A largely helical surface that mixes greasy side chains with acids and amides sets a binder a double task: to cover the hydrophobic patches without stranding the polar groups between them. This site on a Flavobacterium plasmid stabilization protein is such a surface, and the binder is an antibody Fv. All structures and outcomes here are computed predictions, untested by experiment.

Target: MILLWSEEASNSLASIYYYILKDSPQNAVMVVDKIIDLAETLKNDNFEYAIDPIINKQKFRHISIWSYKILYERTADRVIILDVFDGRQNPKKLDNY

Starting design: VH: QVQLQQSGPRLVRPSQTLSLTCAISGDSINALLAEDSWIRQSPSRGLEWLGRTLGTSSEFDDYAVSVKSRITVNPDTSRNQFTLQLNSVTPEDTALYYCARLNPFGSSRSKRKGYWGQGTLVTVSS VL: QSALTQPASVSGSPGQSITISCTGTSSDVGVLDLVSWYQQHPDKAPKVLLYEVSGRPSGVSSRFSGSKSGNTASLTISGLQAEDQADYHCSSLASGLYSVFGGGTKLTVL

Numbering is sequential along each chain. Binder residues are marked VH or VL, and unmarked residues belong to the target.

At the outset, VH Leu32 lies against Trp5, Ser10, Leu13 and Ile36, VH Phe60 covers Ala14, Ser15 and Tyr18, and VH Phe105 meets Val32, Asp33 and Ile36. VH Arg109 pairs with Asp33 and Asp37, while VL leucines touch Tyr18 and Leu21.

## VH T56S/G106S

Given VH T56S/G106S, the model expects improved binding. In CDR-H2, VH Ser56 keeps the threonine's contact with Glu7 and adds a hydrogen bond to Asn11, perhaps because the hydroxyl turns more freely without a neighbouring methyl. In CDR-H3, VH Ser106 loses the glycine's faint contact with Val29, and elsewhere VL Leu34 leaves Leu21. Neither swap can be credited alone, and both pass into the working design.

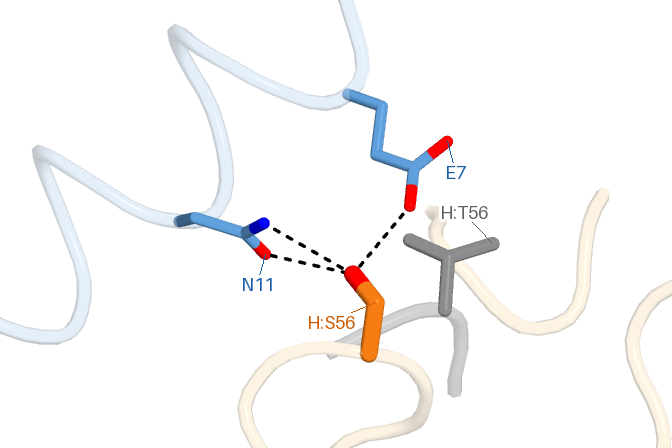
VH T56S beside Glu7 and Asn11, with the old side chain gray, the new one orange and target residues blue. Here and below, any dashes link polar atoms that lie close in one sampled model; the text goes by what most predictions agree on, which may be fewer bonds.

## VH N30S/S57G

When VH N30S/S57G is introduced, the predicted complex is about as tight as before. VH Asn30 in CDR-H1 only grazes Ser10, so serine has little to lose. Glycine at VH 57 in CDR-H2 gives up a hydrogen bond to Asn11, and VH Ser56 slips off Glu7. These contacts appear dispensable here. The working design stands.

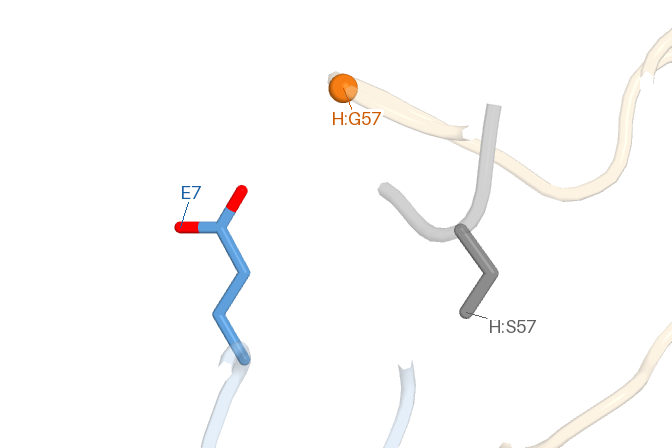
VH S57G with Glu7, the old binder laid onto the new pose.

## VH R109M/VL G96V

Predicted binding, given VH R109M/VL G96V, drops. Methionine in CDR-H3 cannot replace the arginine's salt bridge to Asp33 and finds no lasting partner. In CDR-L3, VL Val96 rests on Leu21 but lacks the glycine's backbone hydrogen bond to Tyr17. Either polar loss could be responsible, and neither swap is kept.

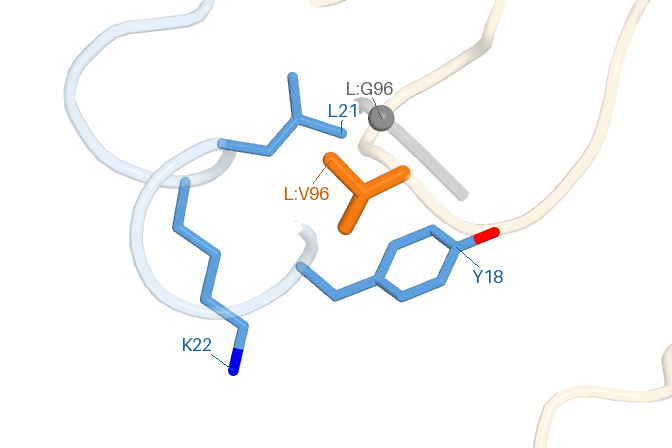
VL G96V with Tyr18, Leu21 and Lys22, the old binder laid onto the new pose.

## VH N30Y

VH N30Y makes no clear difference to modelled binding. The tyrosine reaches Trp5, and the pose shifts: VL Val31 meets Pro25, and VL Ser95 and VL Gly96 gain backbone hydrogen bonds to Tyr17 and Tyr18, respectively. VH Ser57 meanwhile loses its bond to Asn11. Gains and losses may cancel, and the asparagine stays.

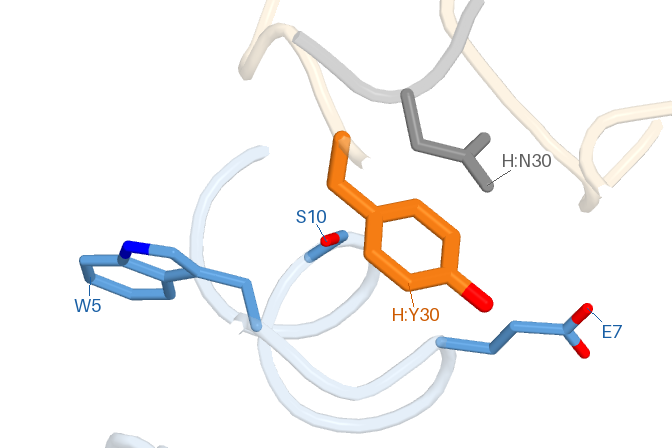
VH N30Y with Trp5, Glu7 and Ser10, the old binder laid onto the new pose.

## VH S108Y

Given VH S108Y, the model expects diminished binding. In the working design this CDR-H3 serine just brushes Glu40. Tyrosine does no more than skim Val29 and Asp33, while VL Leu34 regains Leu21. The contacts do not explain the decline, though a large ring with no snug place to sit may disturb the loop. The mutant is set aside.

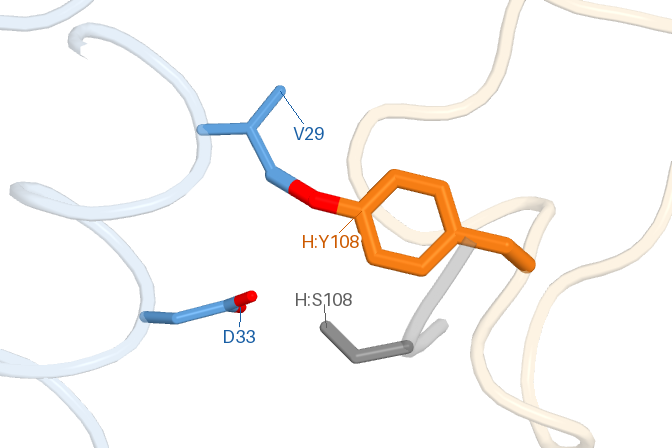
VH S108Y with Val29 and Asp33, the old binder laid onto the new pose.

## VH F60Y

With VH F60Y introduced, the computed complex is essentially no tighter or weaker. The CDR-H2 ring still covers Ala14, Ser15 and Tyr18, and its new hydroxyl bonds to Ser15. Such a bond replaces bonds to water, which may be why it brings no net gain. Phenylalanine is retained.

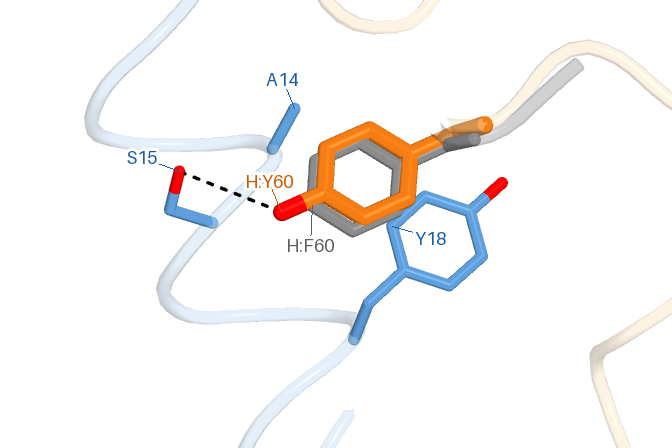
VH F60Y with Ala14, Ser15 and Tyr18.

## VL L32I/L34V

Expected binding, given VL L32I/L34V, stays about level. In the working design, VL Leu32 of CDR-L1 lies over Pro25, Gln26 and Val29, with VL Leu34 at the fringe of Val29. In the mutant, VL Ile32 disengages and VL Val34 takes over the same patch, while VH Ser56 loses Glu7. Covering the patch seems to matter more than which residue does it. Both leucines remain.

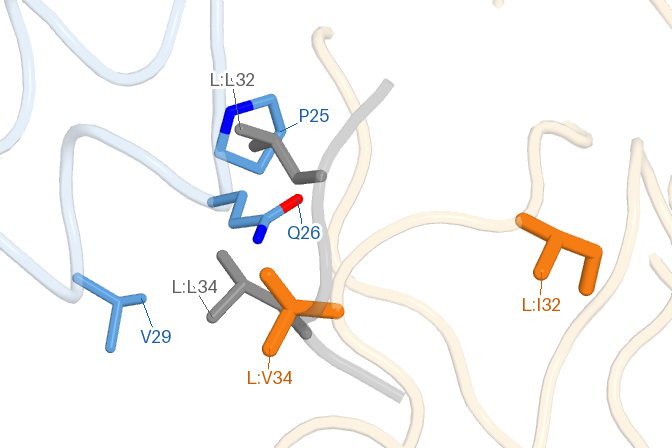
VL L32I/L34V with Pro25, Gln26 and Val29, the old binder laid onto the new pose.

## VL S95M/G96I

VL S95M/G96I makes predicted binding weaker. The serine's light touch on Leu21 and Pro25 disappears, as does the glycine's backbone bond to Tyr17, and neither larger residue settles on the target. As in the mutant carrying VL Val96, a branched side chain may disfavor a CDR-L3 conformation open to glycine, though neither mutant isolates that swap. The working design is unchanged.

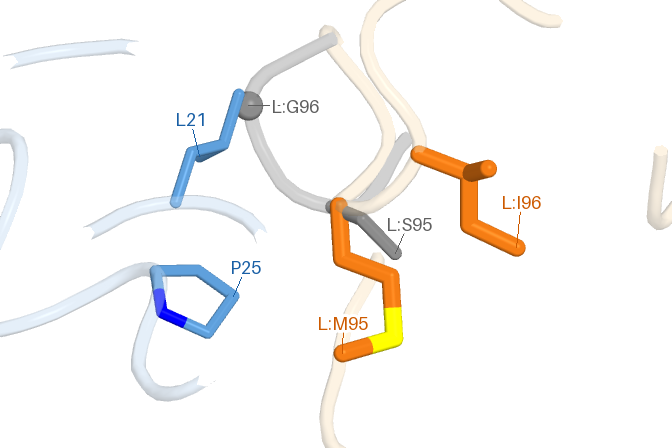
VL S95M/G96I with Leu21 and Pro25, the old binder laid onto the new pose.

## VL V31L

Given VL V31L, the model expects largely unaltered binding. This CDR-L1 residue keeps both its packing and its backbone hydrogen bond with Gln26, and the longer leucine also reaches Pro25. A backbone bond can survive a conservative change of side chain, and the extra reach seems worth little. Valine stays.

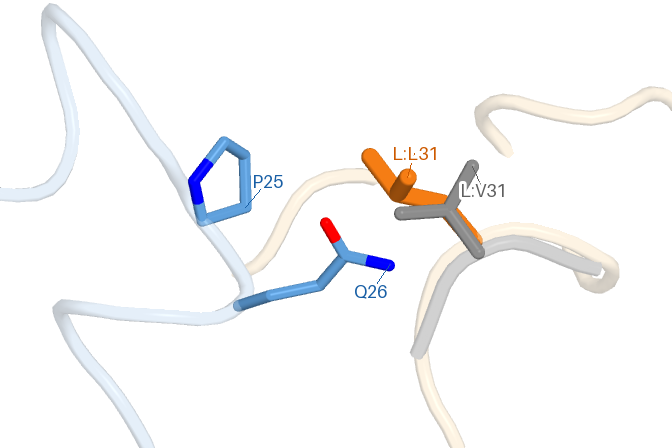
VL V31L with Pro25 and Gln26.

## VH R52I

When VH R52I is introduced, the modelled complex is far weaker. The CDR-H2 arginine forms a hydrogen bond with Tyr18, whereas the shorter, nonpolar isoleucine makes no stable contact. So large a loss suggests that the arginine's length or charge may contribute beyond that bond. The swap is discarded.

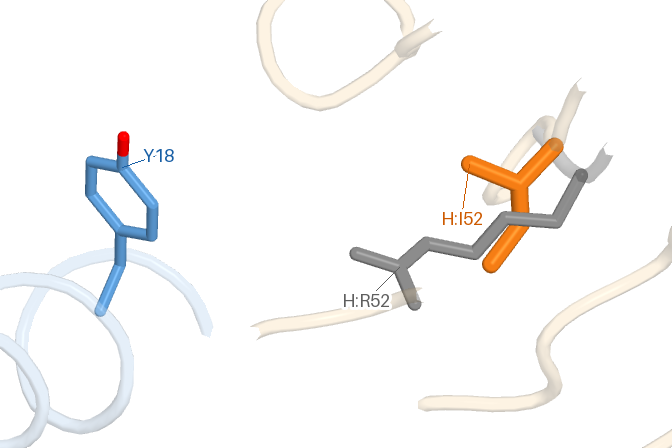
VH R52I with Tyr18.

## VH F60D/VL L97W

Predicted binding, given VH F60D/VL L97W, drops sharply. In the working design, VH Phe60 covers Ala14, Ser15 and Tyr18, and VL Leu97 in CDR-L3 rests on Leu21. The mutant cannot be placed reliably on the target, so its contacts are unknown. Aspartate would bring charge to a patch suited to a ring, and tryptophan might crowd Leu21, but their effects cannot be separated. Neither is kept.

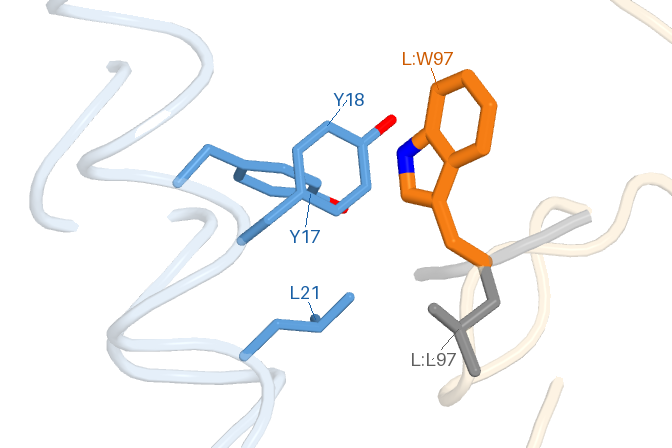
VL L97W with Tyr17, Tyr18 and Leu21, the mutant laid onto the earlier design's pose.

## VH E35V

VH E35V makes computed binding stronger. The CDR-H1 glutamate scarcely reaches Tyr18, and valine has no persistent target contact, so the benefit is probably indirect. Removing a carboxylate near the interface may lower the cost of shedding water or let CDR-H3 settle differently; in that loop, VH Ser107 gains a hydrogen bond to Glu40. The swap joins the working design.

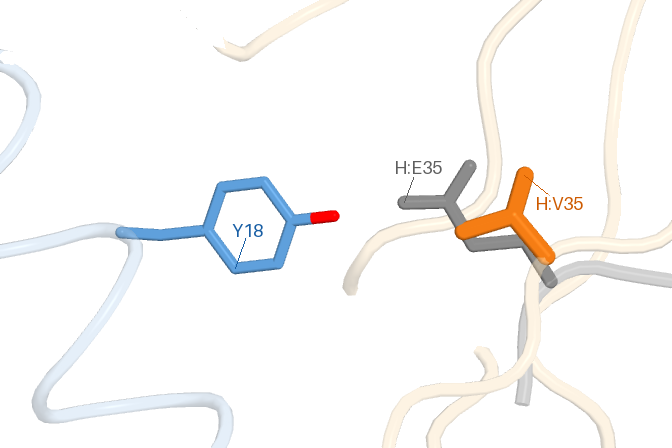
VH E35V with Tyr18.

## VH F105Y

Given VH F105Y, the model expects greatly diminished binding. Either ring at this CDR-H3 position sits against Tyr17, Val29 and Val32, and tyrosine even adds a hydrogen bond to Tyr17. Elsewhere, VL Val31 loses its backbone bond to Gln26. The contacts hardly account for so steep a fall, but burying a hydroxyl among mostly nonpolar groups may cost more than its bond repays. Phenylalanine stays.

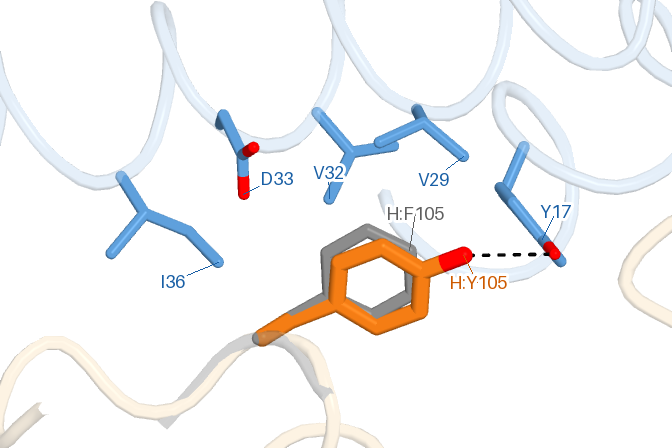
VH F105Y with Tyr17, Val29, Val32, Asp33 and Ile36.

## VH S57N/F105Y

When VH S57N/F105Y is introduced, the predicted complex is much weaker. In place of the serine's bond to Asn11, VH Asn57 bonds to that residue's backbone and touches Ala14. VH Tyr105 keeps the ring's usual neighbours, this time without a bond to Tyr17. Since the tyrosine is costly by itself, it is the likelier cause. The mutant is dropped.

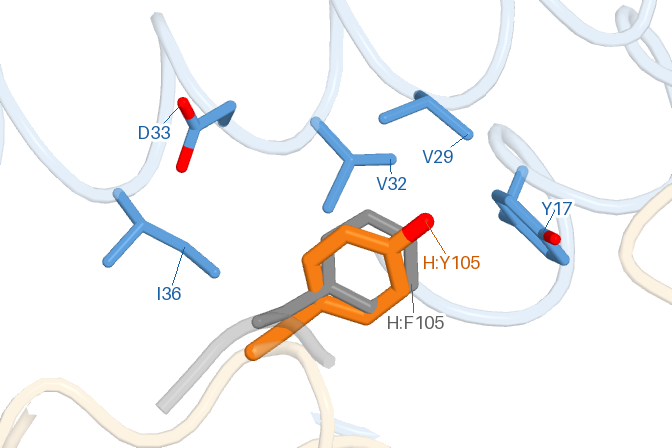
VH F105Y in the double mutant, with Tyr17, Val29, Val32, Asp33 and Ile36.

## VH S57N

Modelled binding, given VH S57N alone, stays roughly level. Where serine bonds to Asn11, asparagine bonds to both Ser10 and Asn11 and leans on the latter, to no evident advantage. This tolerance further implicates VH Tyr105 in the preceding mutant. Serine is retained.

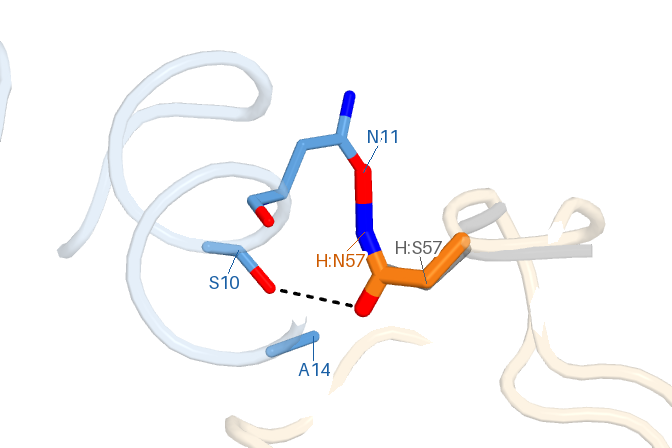
VH S57N with Ser10, Asn11 and Ala14.

## What the site asks of a binder

The best design overall carries VH E35V/T56S/G106S. It is predicted to bind far better than the starting design, with moderate confidence in the modelled interface.

Final design: VH: QVQLQQSGPRLVRPSQTLSLTCAISGDSINALLAVDSWIRQSPSRGLEWLGRTLGSSSEFDDYAVSVKSRITVNPDTSRNQFTLQLNSVTPEDTALYYCARLNPFSSSRSKRKGYWGQGTLVTVSS VL: QSALTQPASVSGSPGQSITISCTGTSSDVGVLDLVSWYQQHPDKAPKVLLYEVSGRPSGVSSRFSGSKSGNTASLTISGLQAEDQADYHCSSLASGLYSVFGGGTKLTVL

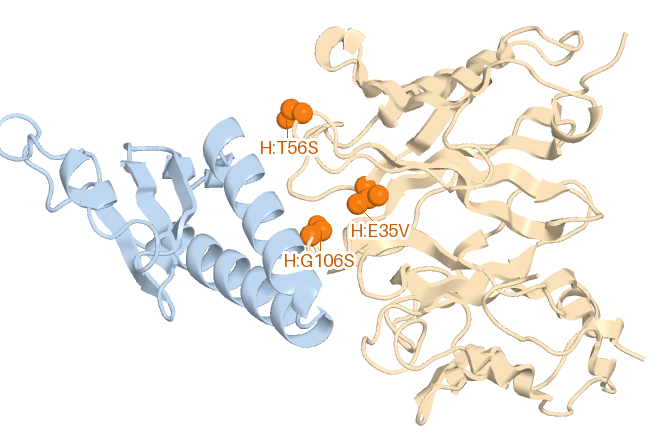
The whole final complex, with the target pale blue, the binder pale orange and the side chains of VH E35V/T56S/G106S as orange spheres.

The predictions favor broad hydrophobic cover. VH Leu32 lies against Trp5, Leu13 and Ile36, and VH Leu33 against Leu13 and Ala14. VH Leu54, VH Phe60 and VL Leu97 gather around Tyr18, VH Phe105 meets Tyr17, Val29 and Val32, and aliphatic CDR-L1 residues cover Pro25 and Gln26. A hydroxyl's value depends on its setting: VH 60 accepts tyrosine, whereas VH 105 strongly prefers phenylalanine.

Around this cover, the favored design places serines by Glu7, Asn11 and Glu40, and an arginine at Asp33, a role filled in the final complex by VH Arg112 instead of VH Arg109. Arginine is much preferred to isoleucine at VH 52, although its bond to Tyr18 is not among the main final contacts, and valine is preferred to glutamate at VH 35.

The predictions argue against tyrosine at VH 108 and, on the less direct evidence of paired swaps, against branched residues at VL 96 or aspartate at VH 60 together with tryptophan at VL 97. Extra contacts at VH 30, VH 57 or VL 31 bring no predicted gain.